# Editing a minibinder against a DUF669 protein

The target is a protein containing a DUF669 domain, and the binder is a 71-residue helical miniprotein.

Target sequence: MSIFDTLKAMNEQYKATPAAPDNARIPDGKYRAICKEARLIEPSETKPMRLSCSFIIMEGDYAGRMLFISQRIVAEQTAFSYLKSFIAQMQVPVTDLYQLEAALPEFTGRIITASVVTSKADARYQNVYVDEYIGKGDITPYLKRDAQPKPFGPAAINGFQPVDIDNDDLPFN

Starting binder: GDYYLSAEAREMLKTEAGRDQFAQMYMNGQRGYNPDGEEKAAQRAALEKARDEEDREDVQDILEWAIDDIQ

Predicted complex (target, then binder):
Amino acid sequence: MSIFDTLKAMNEQYKATPAAPDNARIPDGKYRAICKEARLIEPSETKPMRLSCSFIIMEGDYAGRMLFISQRIVAEQTAFSYLKSFIAQMQVPVTDLYQLEAALPEFTGRIITASVVTSKADARYQNVYVDEYIGKGDITPYLKRDAQPKPFGPAAINGFQPVDIDNDDLPFN
Amino acid sequence: GDYYLSAEAREMLKTEAGRDQFAQMYMNGQRGYNPDGEEKAAQRAALEKARDEEDREDVQDILEWAIDDIQ
Repeated sequence: MSIFDTLKAMNEQYKATPAAPDNARIPDGKYRAICKEARLIEPSETKPMRLSCSFIIMEGDYAGRMLFISQRIVAEQTAFSYLKSFIAQMQVPVTDLYQLEAALPEFTGRIITASVVTSKADARYQNVYVDEYIGKGDITPYLKRDAQPKPFGPAAINGFQPVDIDNDDLPFN
Repeated sequence: GDYYLSAEAREMLKTEAGRDQFAQMYMNGQRGYNPDGEEKAAQRAALEKARDEEDREDVQDILEWAIDDIQ
């Protein structure tokens, strides 16, 4: 079998196979992003409590990638100033700090232009900032469908199957 | 949702470069698959140790998200 014949025999599988995911970090720049979830991260012995928001890039070459913005919750003037500024940029109505936990769901669906900038102090870091608040949207199209273990092995694919049987082989849901 | 860590993925968490790669995989929505499975406690312990050893705040926060995903 010639080299050409060998390659041709594999070609349909080659065409059907997606390229390996690129795990390199995204470039610096601005990205339209929707907030997926806000969490309070509990303090540890070495780290304070933090408000942490995950965002999903909505469009462009990096659509579906996550970005994170976190703010320290510690009784220091600078930390409180940044925390208040972030909450205001996200347009979430919080006046008293103790209301923040109950307000976490208010972050979901809020759309921003996120700015990603490599730190000059440590090039290993990319900082993420709110550049502009855009509005609210529906998070549902950006949610990944959770993979579920199939109750049956490969033979079940030929029988009665749930609609979503291609769980772990899908890139995103 | 649940997050699977293979023994190989848990080994990568022992280095700074490996933790950065894990953070990129997590941000990509990638989930490790290990056919022999991992105990929830072992996966949590590996992530907690990685978080405690990591000095980059952004990577620490991603590791905390992964820890919280393990119910």

The site is a set of target strands on which Met66 and Phe68 offer nonpolar surface. Around them lie the target's basic Arg39, Arg50 and Arg65, and loops carrying Asn23, Arg25, Lys47, Arg124 and Tyr125. The binder meets this surface mainly through helices 2 and 4.

All structures and binding effects here are inferred by computation, not observed in experiments. Each mutant is built from, and compared with, the template, meaning the best design so far. Edits always refer to the binder.

## 1. Y26F, R56D and W65S

The binder's Tyr26, in helix 2, rests on target Met66 and Phe68, and its loop residue Arg56 lies against target Arg124 and Tyr125. Trp65, in helix 4, covers target Glu37, Arg39, Ser52, Cys53, Ser54 and Phe68.

According to the structural model, these edits greatly decrease binding. No reliable pose emerges. Serine cannot cover the surface that an indole ring does, a plausible cause, though the other edits may contribute.

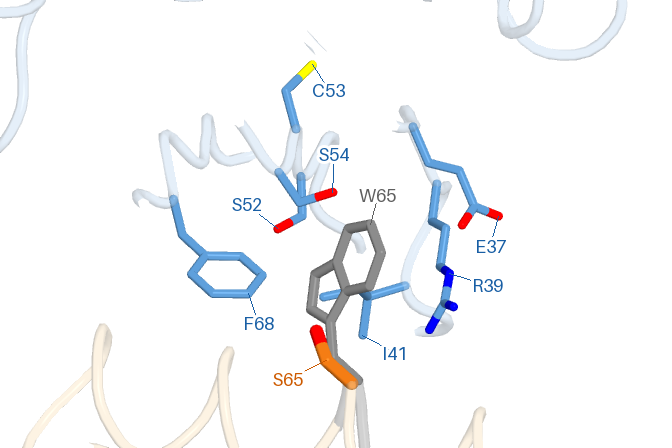
W65S laid onto the template's pose near target Arg39, Ser52 and Phe68, with the old side chain gray, the new one orange and target residues blue. These views use one predicted model apiece and draw its polar contacts as dashes; the discussion ignores those that don't recur across predictions.

## 2. D61S and E64K

In helix 4, Asp61 forms a salt bridge with target Arg50 and a hydrogen bond with target Ser70. Both it and Glu64 touch target Ile41.

This mutant looks like a much worse binder than the template in the prediction, and its placement is uncertain. Removing two acids and adding a lysine probably suits this basic patch poorly.

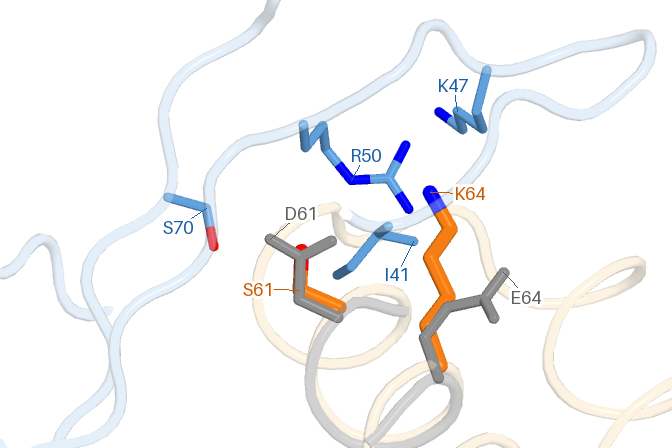
D61S and E64K laid onto the template's pose near target Ile41, Lys47, Arg50 and Ser70.

## 3. D52E and W65E

Asp52, in helix 3, has no lasting target contact, while Trp65 spreads across the target's strands.

Predicted binding worsens sharply, with no dependable pose. Glutamate might seem a good partner for target Arg39, but it gives up the broad ring and brings negative charge near target Glu37.

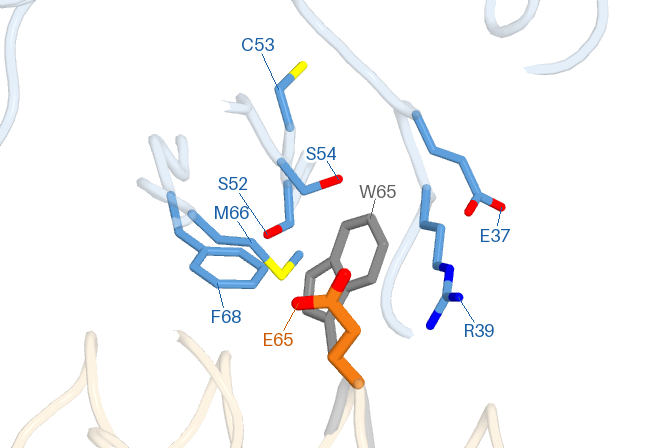
W65E laid onto the template's pose near target Glu37, Arg39 and Phe68.

## 4. R31L, Y33M and D58T

The binder's loop residues Arg31 and Tyr33 make no steady contact. Asp58, in helix 4, leans on target Tyr125.

In this binder, the edits have essentially no predicted effect on binding, and the template stays. The pose shifts, Thr58 loses the tyrosine, and Leu31 grazes the target's tail. New contacts with target Phe152 may offset lost hydrogen bonds to target Asn23 and Arg124.

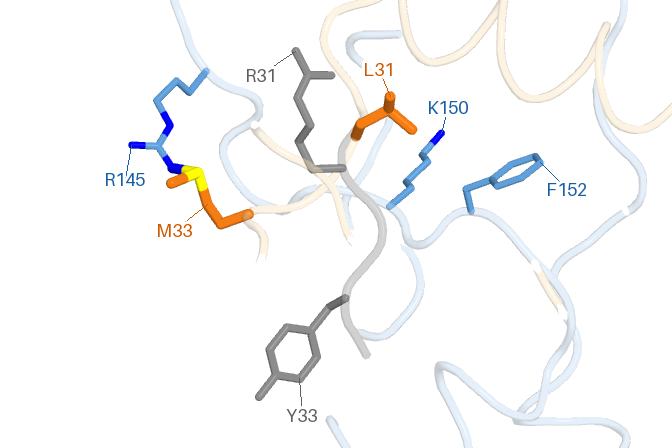
R31L and Y33M near target Arg145, Lys150 and Phe152, with the old binder laid onto the new pose.

## 5. M25A, M27K and W65R

In helix 2, Met25 brushes target Asn23, while Met27 packs against target Met66 and Phe68 and shares a backbone hydrogen bond with that methionine. Trp65 again covers the strands.

With these edits, the modelled binder appears to bind less tightly. Its pose is unresolved. Positive charges replace two nonpolar side chains on an already basic surface, and either could be responsible.

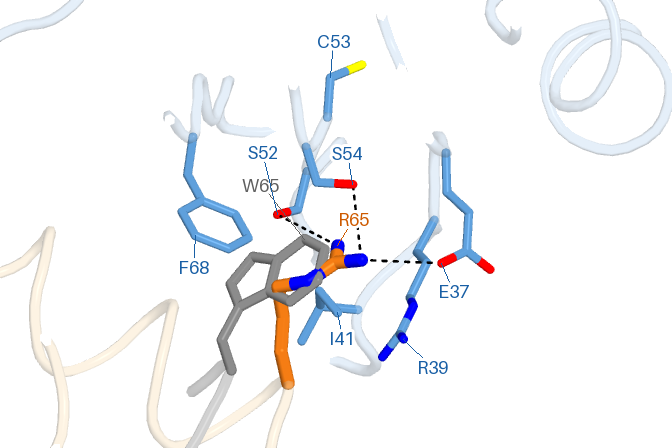
W65R near target Glu37, Arg39, Ser52 and Phe68.

## 6. E39D and E57D

The binder's Glu39 sits in a loop without a steady partner, and Glu57, in helix 4, only skims target Tyr125.

According to the structural model, this pair increases binding, so the mutant becomes the template. In a shifted pose, Asp57 forms a salt bridge and a backbone hydrogen bond with target Lys47. The shorter acid may fit that lysine better, although Asp39, still out of contact, could act indirectly.

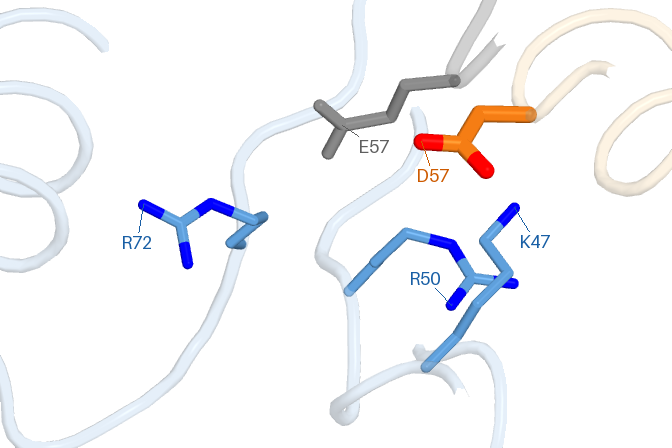
E57D near target Lys47, Arg50 and Arg72.

## 7. D2S, M25R and R31S

The binder's Asp2 has no steady contact, Met25 now touches target Asn23 and Phe172, and Arg31 sits near the like-charged target Lys36.

The mutant is predicted to be neither better nor worse than the template, which is kept. Ser31 removes the charge conflict, while Arg25 only grazes target Asn23. These effects may cancel, or both may be small.

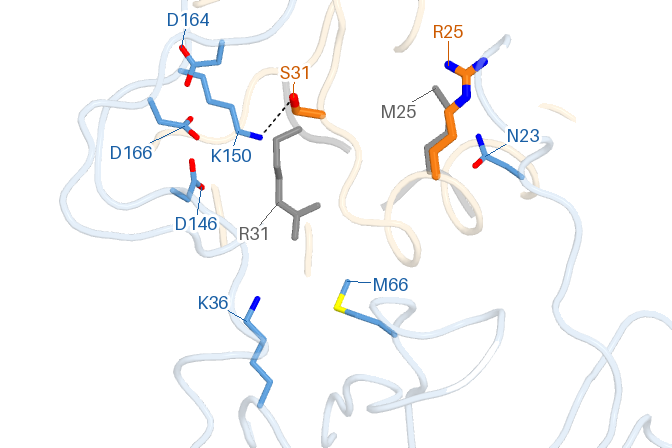
R31S and M25R near target Asn23, Lys36 and Met66.

## 8. E48R and D58Q

Glu48, in helix 3, holds no target residue, and Asp58 now just brushes target Tyr125.

Computed binding worsens greatly, and no trustworthy pose is found. The old contacts do not explain this. The added positive charge could disfavor a basic target or unsettle the binder itself.

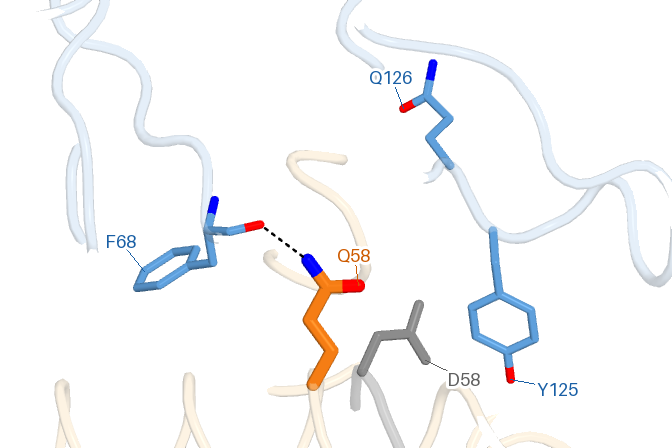
D58Q near target Phe68, Tyr125 and Gln126.

## 9. Q43T and D58Q

Gln43, in helix 3, also lacks a steady partner, and Asp58 has the same light touch on target Tyr125.

When introduced together, these edits have no clear effect on predicted binding, so neither is kept. Gln58 hydrogen-bonds to target Asn127, but the binder's Met27 loses its packing on target Met66, and Arg56 leaves target Arg124. Glutamine is tolerated here, which casts suspicion on E48R in the previous mutant.

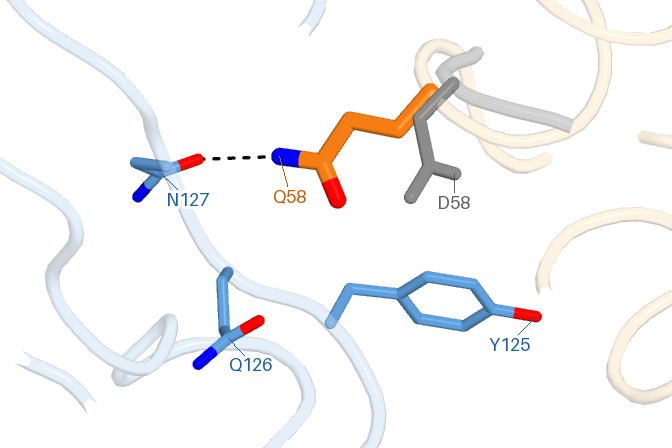
D58Q near target Tyr125, Gln126 and Asn127.

## 10. G32L, D58Q and I62V

The binder's loop residue Gly32 skims target Phe172, Asp58 skims target Tyr125, and Ile62, in helix 4, packs against target Phe68.

With these edits, the binder is predicted to bind far more tightly, and this becomes the template. Gln58 now hydrogen-bonds to the backbone of target Phe68 and packs against that residue and Val128. Val62 keeps its contact, and Leu32 has no steady partner. As the pose shifts, the binder's Asp20 pairs with target Arg25 and Arg51 meets target Lys47.

The smaller valine may let glutamine reach the strand. Since D58Q brought no gain in other company, the credit belongs to the combination.

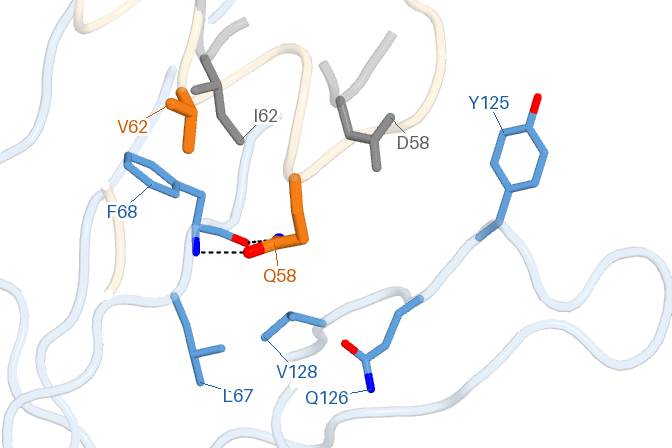
D58Q and I62V near target Phe68, Tyr125 and Val128.

## 11. L5F, N28D and Q30S

Leu5, in helix 1, has no steady contact. The binder's Asn28 hydrogen-bonds to target Asn23 and the backbone of Asp22, and its Gln30 also bonds to that asparagine.

According to the structural model, the edits strongly decrease binding. Asp28 gains a salt bridge with target Arg65, but the hydrogen bonds to the target's Asn23 loop vanish. An amide can donate hydrogen bonds as well as accept them, and a new charge pair may not compensate.

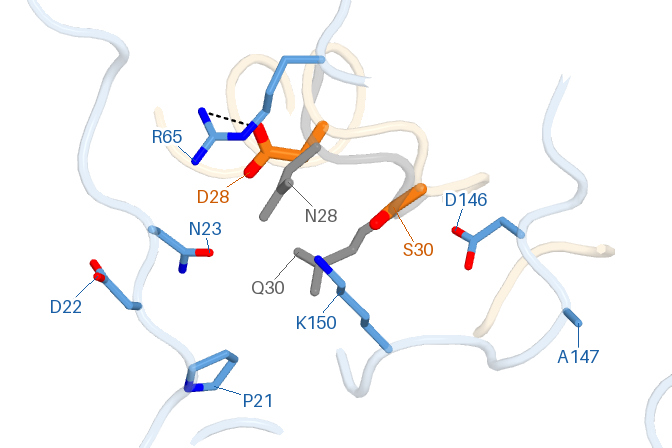
N28D and Q30S near target Asp22, Asn23 and Arg65.

## 12. L32G, D57E and Q58D

These edits restore three starting residues. In the template, Leu32 is free, Asp57 only grazes target Asn127, and Gln58 holds target Phe68 and Val128.

The mutant looks like a far worse binder in the model. Asp58 returns to target Tyr125, and the binder's Asp20 loses target Arg25. Val62 is still present, so it is not sufficient by itself, and losing glutamine's backbone bond is a likely factor.

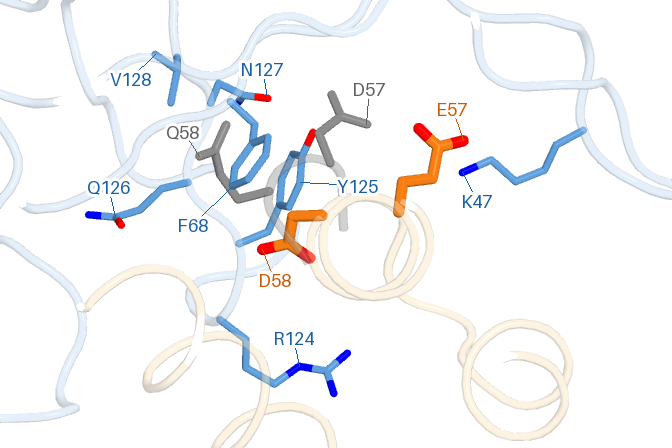
Q58D and D57E near target Phe68, Tyr125 and Val128.

## 13. Q24A and R56V

Gln24, in helix 2, lies against target Asn23 and Arg25. The binder's Arg56 packs against target Arg124 and Tyr125, close to the like-charged Arg25.

Predicted binding worsens markedly. The new alanine scarcely reaches the target, Val56 keeps only the tyrosine, and the Asp20 salt bridge to target Arg25 breaks. Lost packing apparently outweighs any relief from repulsion.

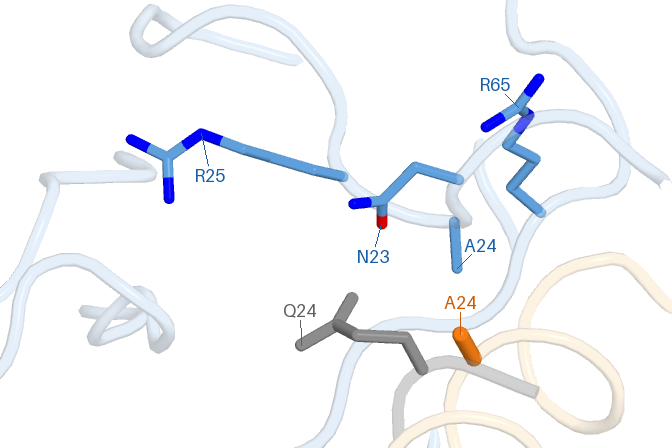
Q24A near target Asn23, Ala24, Arg25 and Arg65.

## 14. Y3E, M25T and R51E

The binder's Tyr3 brushes target Lys150, Met25 rests on target Asn23, and Arg51, in helix 3, packs against target Lys47.

In this binder, the edits are predicted to impair binding severely. No convincing pose remains. Position 25 tolerated arginine in an earlier template, but threonine favors helices less and could contribute alongside the two new acids.

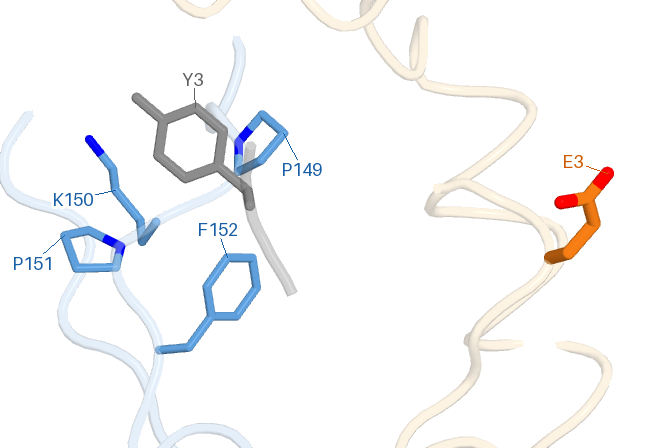
Y3E laid onto the template's pose near target Pro149, Lys150 and Phe152.

## 15. R31K and R51E

The binder's Arg31 lightly touches target Ala147, Gln148 and Pro149, and Arg51 lies against target Lys47.

With this pair, the modelled binder appears to bind much less tightly, again without a settled pose. R31K is conservative and R51E recurs from the previous mutant, making the charge reversal the likelier cause. An acid near a target lysine is no guarantee of benefit.

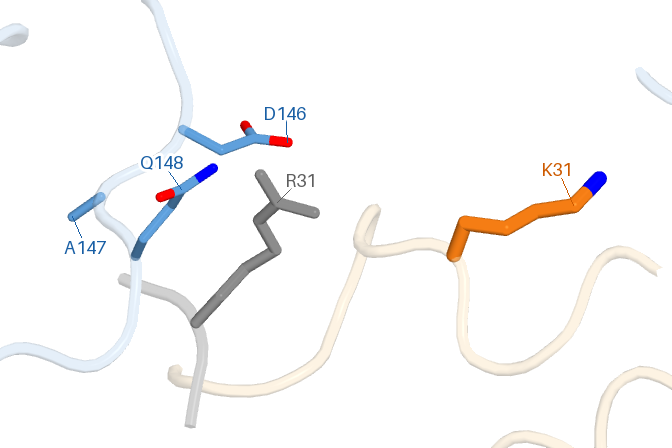
R31K laid onto the template's pose near target Asp146, Ala147 and Gln148.

## 16. Y26L and Q60H

The binder's Tyr26 packs against target Met66 and Phe68. Gln60, in helix 4, touches target Lys47 and hydrogen-bonds to target Arg50.

According to the structural model, these edits decrease binding substantially. Leu26 loses both partners, and His60 keeps only the lysine. Leucine may lack the ring's reach and histidine the amide's flexibility, but their effects cannot be separated.

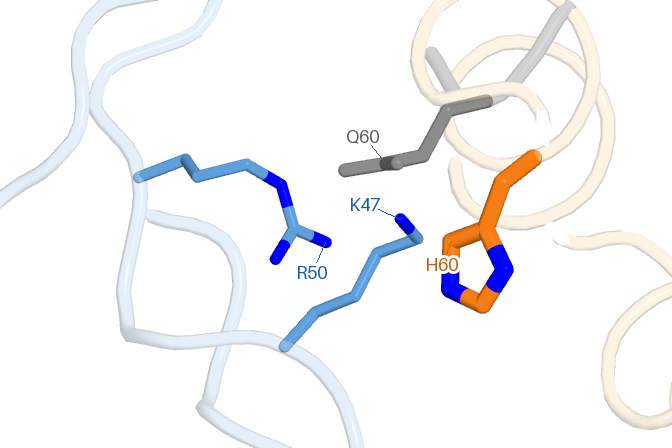
Q60H near target Lys47 and Arg50.

## 17. Y4L and Y33A

Neither Tyr4, in helix 1, nor the binder's loop residue Tyr33 steadily touches the target.

The mutant is predicted to be a worse binder than the template. Neither replacement makes contact, and the shifted pose even adds a salt bridge from Glu64 to target Arg50. The contacts leave the decline unexplained.

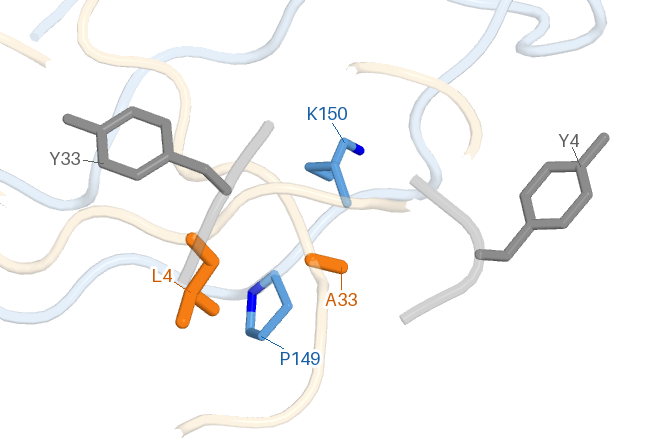
Y33A and Y4L near target Pro149 and Lys150, with the old binder laid onto the new pose.

## 18. R31A, D36E and D55E

Among the binder's loop residues, Arg31 grazes the target's tail, Asp36 is free, and Asp55 hydrogen-bonds to target Tyr125.

Computed binding worsens considerably. Glu55 loses the tyrosine, and Gln58 comes off target Phe68, while Ala31 and several other binder residues meet target Phe152. The longer acid may disturb the loop that positions helix 4.

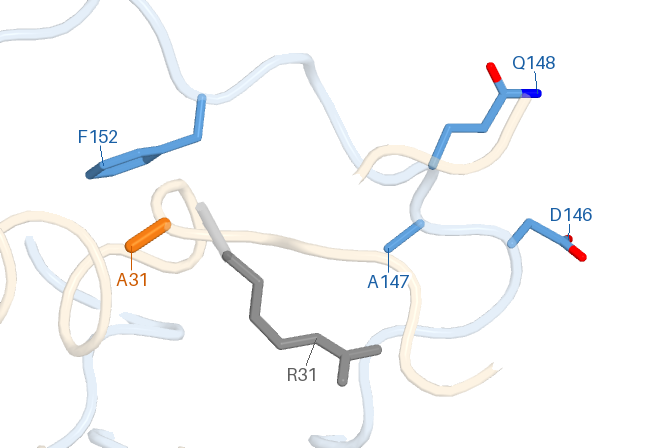
R31A near target Asp146, Ala147, Gln148 and Phe152.

## The final design

The best design is mutant 10, which carries G32L, E39D, E57D, D58Q and I62V. It is predicted to bind far better than the starting binder, with a confidently modelled interface.

Final binder: GDYYLSAEAREMLKTEAGRDQFAQMYMNGQRLYNPDGEDKAAQRAALEKARDEEDRDQVQDVLEWAIDDIQ

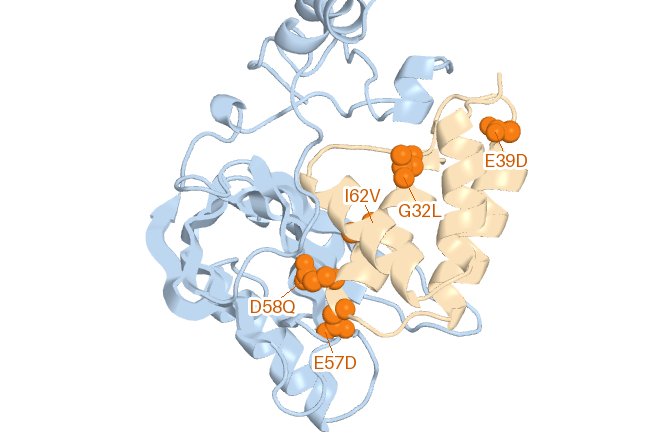
The final complex, with the target pale blue, the binder pale orange and side chains that differ from the start as orange spheres.

## What this target wants

The predictions favor nonpolar cover for the target's strands: the binder's Trp65 across Arg39, Ser52 and Phe68, and its Tyr26 and Met27 on Met66 and Phe68. They also favor Gln58 reaching the backbone of target Phe68, in company with Val62 and Leu32.

Around this core, the favored binder offers acids to target arginines: Asp61 to Arg50, Asp68 and Asp69 to Arg39, Asp20 to Arg25, and Glu16 to Arg124. Its amides Gln24, Asn28 and Gln30 meet the target's Asn23 loop, and its Gln60 bonds to target Arg50. The binder's Asp55 and Arg56 hold target Tyr125, and its Arg51 rests on target Lys47.

Most edits were tested in groups, so individual assignments remain tentative. Still, the predictions argue against replacing Trp65 with small or charged residues, stripping acids from the middle of helix 4, shortening the contacting amides, reversing the charge at position 51, or trading strand contacts for contacts with the target's tail.